# Side-chain changes in a minibinder for a DUF3551 protein

A phenylalanine on a loop of the target, a bacterial DUF3551 domain-containing protein, sits among hydrophobic side chains of a 68-residue minibinder. Every structure and binding outcome here is computed, and none has been measured.

Target sequence: MRYALAALAFVVAAGGAQAAEALPKFKPNTLYPDARASLLQLGWRPALVPASSKVCERREVTCEAYPEAETCAPFGAAACSMLWKRGEQLISVMTIGDNDMLVRSASCRSGC

Starting binder: QYRFERDGDKFYLYIDGVTFPFRSEAIFLALVKFFSYFPVKYENGKFYAFNGGEWVYVFSEEDLRRAQ

The two are predicted to dock like this:
């Protein structure tokens, strides 16, 4: 007795989508509040990071000020990861500085 | 290229043949989380994170030691 189960495997060949081409770009030395306004105008929304998911040792004030802050380094250049979403795209915007936060660039986290 | 390790109540970062002990579990966990979001390299006493376009200086080994 022979049971043949034909499993159809879909092989989806993903085209070479360029994640960097889809990411927002900022002029050098853009302050984060200005970048935030630009992201909102482009249809991005801050990803609301629950307090239990944030890692902000010694950076609590910054992380409370920005619901999208995922983590901030506790010393040095004071870098932060700020999460933003648009549709299925989730990106991280890196900032440096504690009081005058400057945007360095964005990178893809998922959906790009 | 690097490894975080917990051995009982002791915490370590091993990177490029150098060992960084941690006295604070909170600082250790903060760095574990930060390194999980960015590629990191250690070069000439300084740590850099890759933001998708460039290597950005984030802190020195002196910053790490002083924080503890």
């Amino acid at each position: 007795m022979r049971y043949a189960l034909a499993a159809l495997a879909f092989v989806v060949a993903a085209g070479g989508a360029q994640a960097a081409e889809a990411l927002p770009k900022f002029k050098p030395n853009t302050l984060y509040p200005d970048a935030r306004a630009s992201l909102l105008q482009l249809g991005w929304r801050p990803a609301l990071v629950p307090a239990s998911s944030k890692v902000c040792e010694r950076r609590e004030v910054t992380c409370e000020a920005y619901p999208e802050a995922e983590t901030c380094a506790p010393f040095g250049a004071a870098a932060c990861s700020m999460l933003w979403k648009r549709g299925e795209q989730l990106i991280s915007v890196m900032t440096i500085g504690d009081n005058d936060m400057l945007v360095r660039s964005a990178s893809c986290r998922s959906g790009c | 290229q690097y490894r975080f390790e917990r051995d009982g109540d002791k915490f370590y970062l091993y990177i490029d043949g150098v060992t960084f002990p941690f006295r604070s579990e909170a600082i250790f966990l903060a760095l574990v989380k930060f390194f999980s979001y960015f590629p990191v390299k250690y070069e000439n006493g300084k740590f850099y994170a890759f933001n998708g376009g460039e290597w950005v200086y984030v802190f020195s080994e002196e910053d790490l030691r002083r924080a503890q």

Each candidate makes one change to the reference, the best design so far, and is compared with it. The starting binder is the first reference.

## Leu29→Met

Problem: Binder Leu29, in the first helix, grazes target Val55. Does Leu29→Met weaken predicted binding?

Solution: No, it is about the same, and the reference stays. Methionine also just brushes Val55, so neither side chain seems to contribute much.

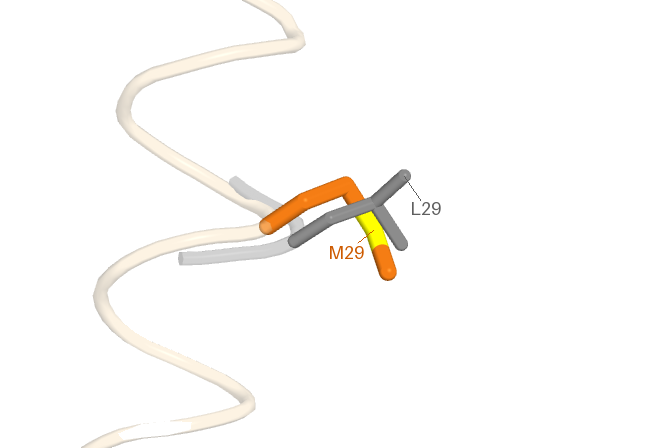
Leu29→Met, with the old side chain gray and the new one orange; target residues, blue in close-ups, are too distant to appear here. Each close-up shows one of several predicted models, with close polar atoms joined by dashes; the discussion ignores those that don't recur across predictions.

## Phe59→Arg

Problem: Binder Phe59, on a strand, rests against target Phe75. How does Phe59→Arg affect the predicted thermodynamic favourability of binding?

Solution: It goes down sharply, and no reliable binding arrangement emerges. Arginine probably puts a charge into the nonpolar cluster around Phe75.

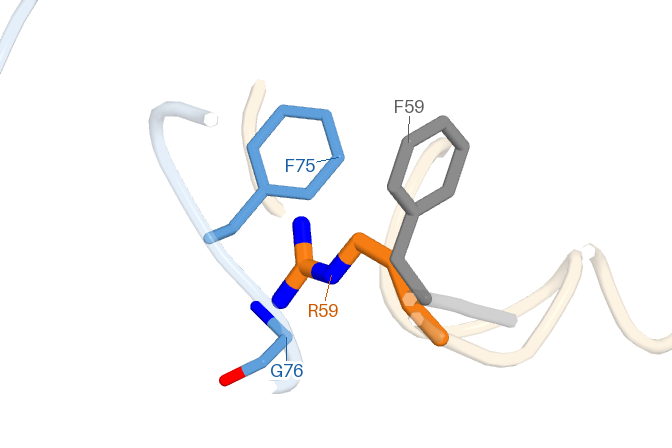
Phe59→Arg, laid onto the reference pose, with target Phe75 and Gly76.

## Ile27→Tyr

Problem: In the binder's first helix, Ile27 touches target Arg58, Pro74 and Phe75. What does Ile27→Tyr do to the modelled strength of the complex?

Solution: It weakens it. The binder's placement becomes uncertain, perhaps because tyrosine is too large for the space isoleucine fills.

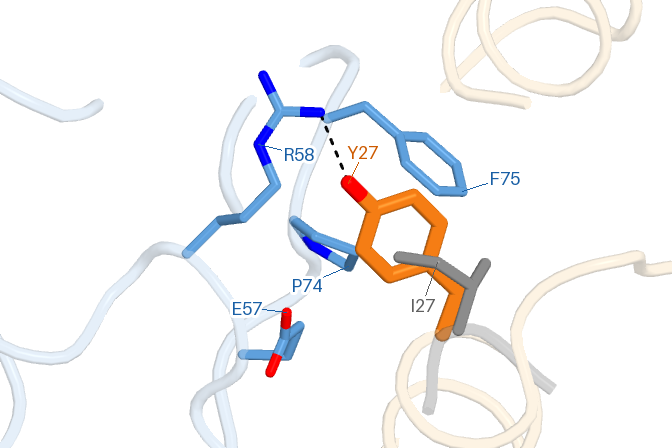
Ile27→Tyr beside target Glu57, Arg58, Pro74 and Phe75.

## Asp63→Tyr

Problem: Binder Asp63, in the second helix, only skims target Phe75 and Gly76. Does Asp63→Tyr leave predicted binding intact?

Solution: No, it impairs it severely, leaving no dependable model of the complex. Aspartate's slight contacts do not explain this, though a bulky ring might crowd the target loop.

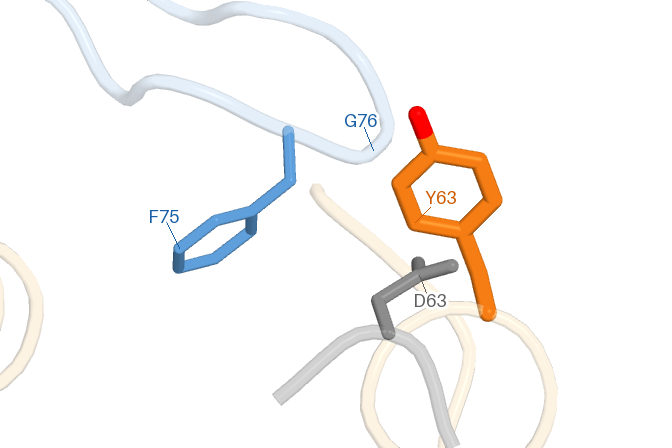
Asp63→Tyr near target Phe75 and Gly76.

## Val58→Tyr

Problem: Binder Val58, on a strand, forms a backbone-to-backbone hydrogen bond with target Ala77. Is Val58→Tyr expected to make a weaker binder?

Solution: Yes, weaker, with no clear docking position. The bond needs no particular side chain, but a large ring may hold the backbones apart.

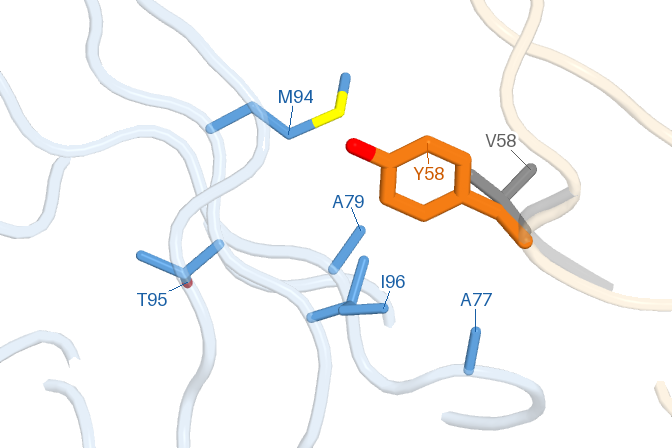
Val58→Tyr, laid onto the reference pose, with target Ala77, Ala79, Met94 and Ile96.

## Val58→Leu

Problem: The reference retains Val58 and its backbone bond to target Ala77. How does Val58→Leu affect the computed favourability of binding?

Solution: It is essentially unaffected, so valine stays. The bond survives, suggesting that modest extra bulk fits. Elsewhere, the binder gains packing against target Val55 and Glu70 and loses some against Thr71, Ala73 and Ser81.

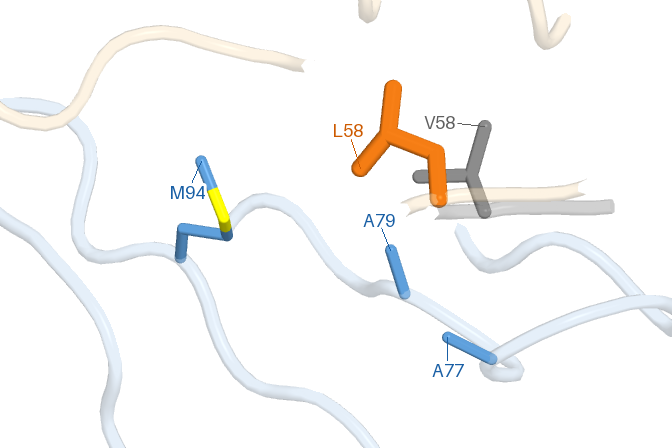
Val58→Leu with target Ala77, Ala79 and Met94.

## Phe34→Val

Problem: Phe34, in the binder's first helix, lies against target Ala73 and Ala79. What does Phe34→Val do to the predicted strength of the complex?

Solution: It weakens it, and the new contacts cannot be assigned reliably. Valine is probably too short to reach a surface made of small alanines.

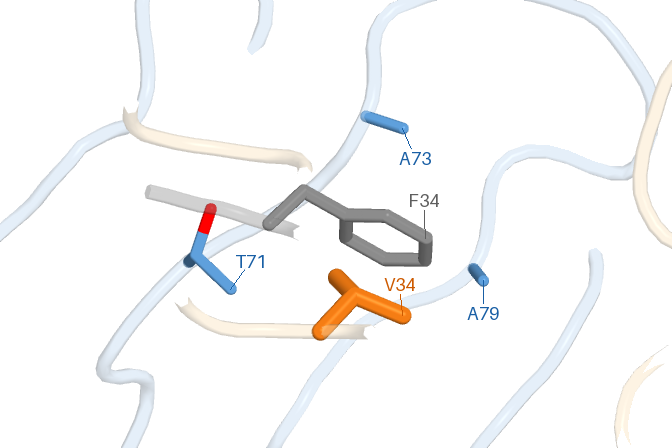
Phe34→Val with target Thr71, Ala73 and Ala79.

## Asp63→Pro

Problem: Binder Asp63 sits at the fringe of target Phe75 and Gly76. Does Asp63→Pro leave modelled binding intact?

Solution: No, it impairs it, and the bound geometry is uncertain. Proline may distort the second helix. Since tyrosine also fares poorly, aspartate itself may help maintain the local structure.

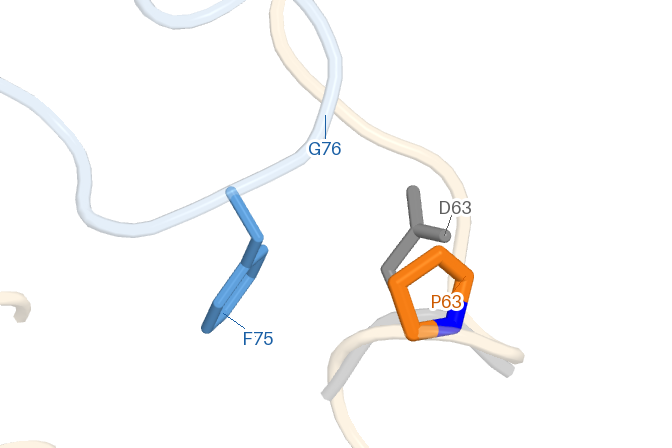
Asp63→Pro near target Phe75 and Gly76.

## Val56→Asp

Problem: Binder Val56, on a strand, leans on target Met94 and Arg104. Does Val56→Asp weaken predicted binding?

Solution: Yes, and the binder can no longer be placed with confidence. Despite the nearby arginine, losing nonpolar contact and pressing a carboxylate against methionine probably cost more than any attraction repays.

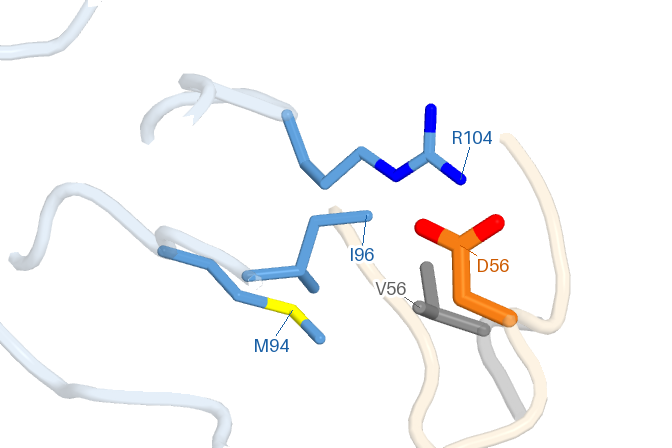
Val56→Asp with target Met94, Ile96 and Arg104.

## Asn51→Asp

Problem: Asn51, in a binder loop, touches target Met94 and hydrogen-bonds to Ser105. How does Asn51→Asp affect the predicted favourability of binding?

Solution: It goes up greatly, and this candidate becomes the reference. Asp51 gives up the hydrogen bonds but nestles against Met94, Arg104 and Ser105, forming a salt bridge with Arg104. Adding that charge with little alteration in shape is the likely benefit. Binder Phe38 also reaches target Cys80, while binder Val56 leaves Met94.

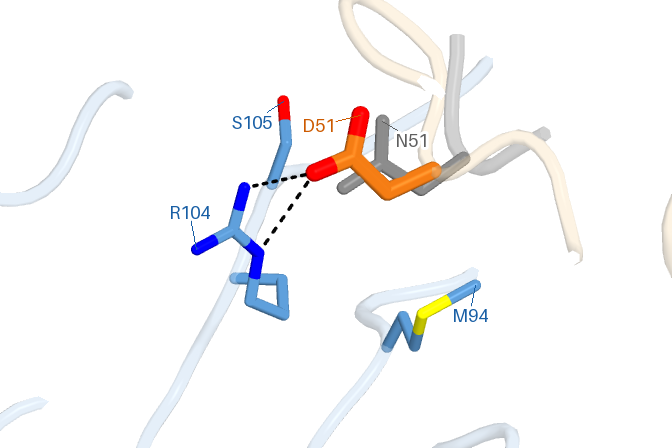
Asn51→Asp with target Met94, Arg104 and Ser105.

## Gly53→Glu

Problem: Gly53, in the same binder loop, makes no lasting target contact. What does Gly53→Glu do to the computed strength of the complex?

Solution: It strengthens it, and the change joins Asp51 in the reference. Glu53 forms a salt bridge with target Lys25 and touches Ser105, so it probably helps by reaching partners that glycine cannot. Binder Val56 regains target Met94.

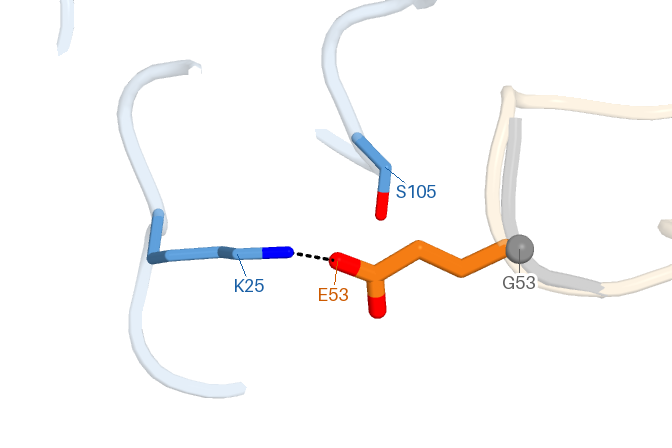
Gly53→Glu with target Lys25 and Ser105.

## Tyr37→Val

Problem: Tyr37, in the binder's first helix, hydrogen-bonds to target Glu70 and lies against Glu70, Thr71 and Arg109. Does Tyr37→Val leave predicted binding intact?

Solution: Yes, and it improves it greatly, so Val37 enters the reference. Valine touches target Glu70, Thr71 and Ser81, while binder Lys33 gains a salt bridge with Glu70 and contact with Thr71. Removing the ring may make room for that lysine.

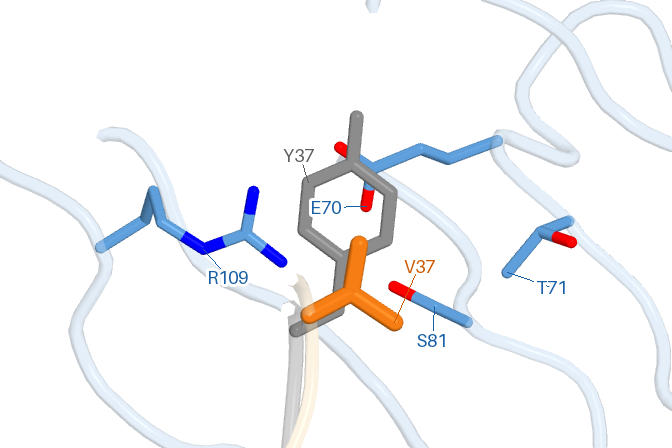
Tyr37→Val with target Glu70, Thr71, Ser81 and Arg109.

## Asp51→Ile

Problem: Binder Asp51 pairs with the charge of target Arg104 and touches Met94 and Ser105. Is Asp51→Ile expected to make a weaker binder?

Solution: Yes, much weaker, so aspartate stays. Isoleucine still meets Met94 and Arg104 but cannot form the salt bridge, and binder Glu53 loses target Lys25 and Ser105. New contacts, including a backbone hydrogen bond from binder Gly52 to Ser105, apparently cannot replace the charge pairs.

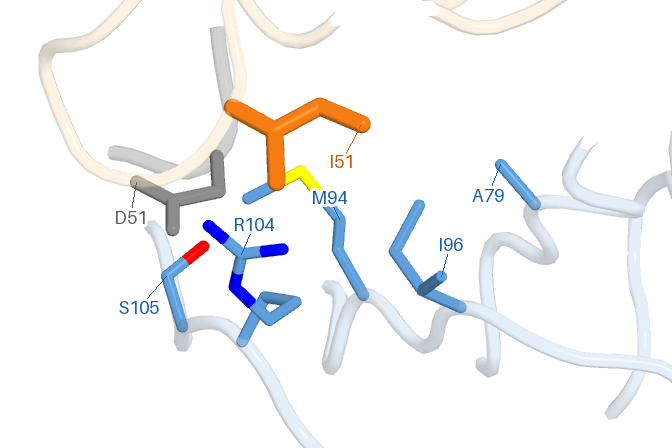
Asp51→Ile with target Met94, Ile96, Arg104 and Ser105.

## Glu54→Lys

Problem: Binder loop residue Glu54 also forms a salt bridge with target Arg104. How does Glu54→Lys affect the modelled favourability of binding?

Solution: It is about the same, and the reference stands. Lysine hardly reaches Arg104, while binder Glu53 gains a hydrogen bond to target Ser105. With Asp51 already engaging the arginine, the lost bridge may be dispensable.

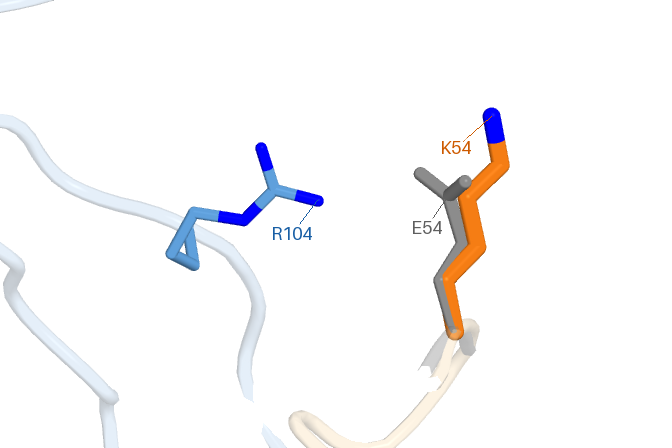
Glu54→Lys near target Arg104.

## Glu54→Gln

Problem: Binder Glu54 remains paired with target Arg104. What does Glu54→Gln do to the predicted strength of the complex?

Solution: Nothing notable, so glutamate stays. Glutamine hydrogen-bonds to Arg104, and binder Glu53 again bonds to target Ser105. Negative, neutral and positive residues fare alike, suggesting that charge matters little here.

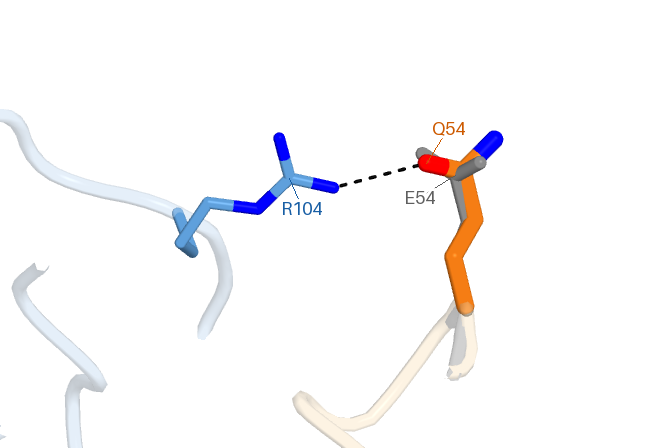
Glu54→Gln near target Arg104.

## Leu64→Met

Problem: Leu64, in the binder's second helix, presses on target Phe75. Does Leu64→Met leave computed binding intact?

Solution: Yes, essentially untouched, and the reference holds. Methionine keeps the Phe75 contact, probably by offering a similar nonpolar surface. Binder Phe59 gains target Ala73, while binder Ala67 loses its backbone hydrogen bond to target Arg58.

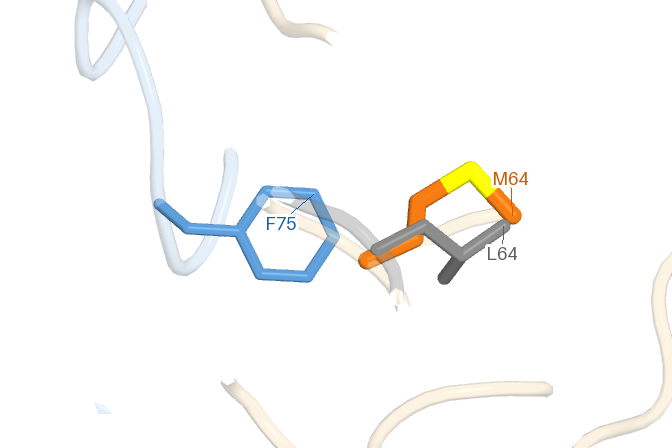
Leu64→Met beside target Phe75.

## Leu29→Ala

Problem: Binder Leu29 has only a glancing contact with target Val55. Does Leu29→Ala weaken predicted binding?

Solution: No, it is about the same, and leucine stays. Alanine grazes Val55 as leucine and methionine do, so side-chain length seems unimportant here.

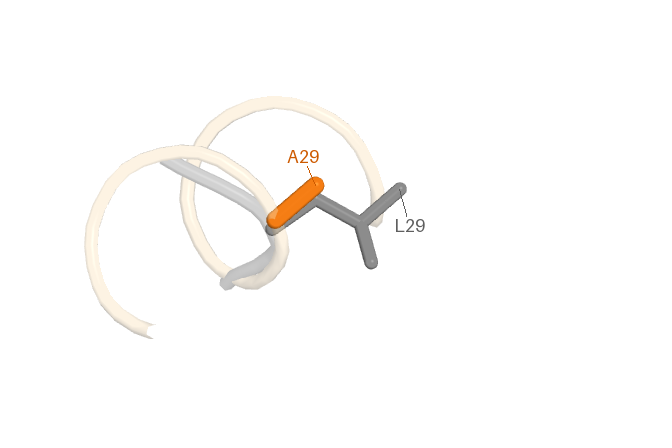
Leu29→Ala, with no target residue close enough to show.

## Phe50→Ile

Problem: Binder Phe50, on a strand, just brushes target Met94. How does Phe50→Ile affect the predicted favourability of binding?

Solution: It goes down, so phenylalanine stays. Isoleucine brushes Met94 too, but binder Asp51 trades its Met94 contact for hydrogen bonds to target Ser105, and binder Val37 loses target Thr71 and Ser81. The ring may act indirectly, holding other binder residues in position.

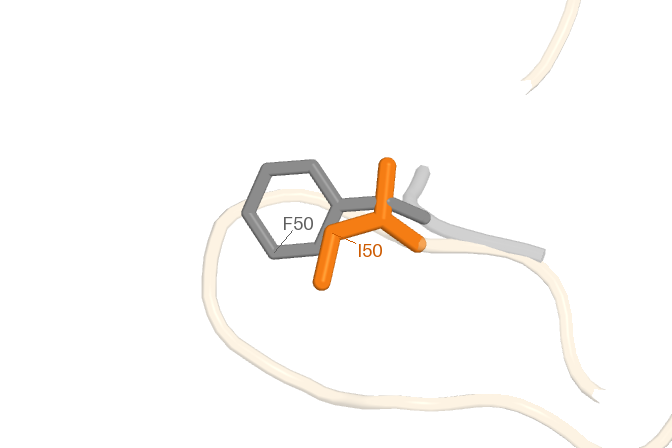
Phe50→Ile, with no target residue near enough to draw.

## Val40→Ile

Problem: Binder Val40, on a strand, has no persistent target contact. What does Val40→Ile do to the modelled strength of the complex?

Solution: Nothing notable, and valine stays. Isoleucine also remains clear of the target. Binder Leu31 gains target Pro74 while binder Ile27 loses target Phe75, shifts that may offset each other.

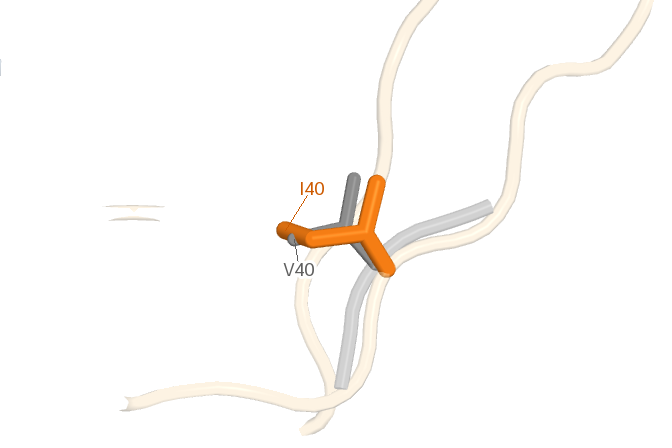
Val40→Ile, with no target residue close enough to appear.

## What the target wants from a binder

The best design carries Tyr37→Val, Asn51→Asp and Gly53→Glu. It is predicted to bind far better than the starting binder, with a confidently modelled interface.

Final binder: QYRFERDGDKFYLYIDGVTFPFRSEAIFLALVKFFSVFPVKYENGKFYAFDGEEWVYVFSEEDLRRAQ

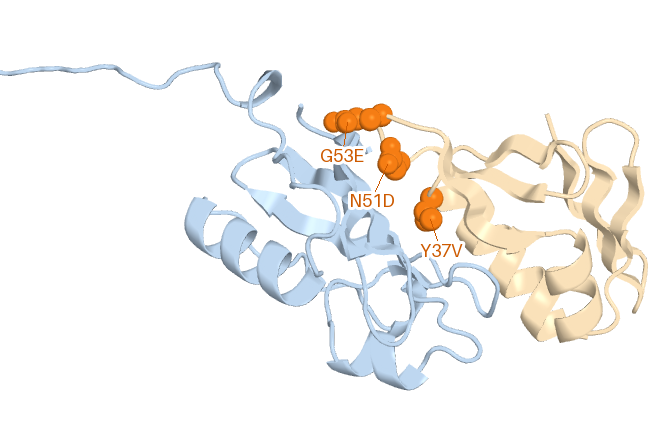
The final complex, with the target pale blue, the binder pale orange and the side chains that differ from the start as orange spheres.

The predictions favour a largely nonpolar cradle for target Phe75, built from binder Ile27, Leu31, Phe59, Leu64 and Ala67, with methionine tolerated at 64 and Asp63 retained alongside. They also favour the large ring of binder Phe34 over target Ala73 and Ala79, and hydrophobic Phe38 and Val56 against target Met94, with binder Phe50 as likely support. Either valine or leucine at binder position 58 preserves the backbone bond to target Ala77.

Around this core, the models favour well-placed charges: binder Asp51 for target Arg104, binder Glu53 for target Lys25, and binder Lys33 for target Glu70, a pairing that appears with compact valine at 37. Binder positions 29, 40 and 54 tolerate the substitutions tried.

The changes to avoid, by these predictions, are arginine at 59, aspartate at 56, tyrosine at 27, 58 or 63, proline at 63, smaller branched residues in place of Phe34 or Phe50, and nonpolar isoleucine in place of Asp51.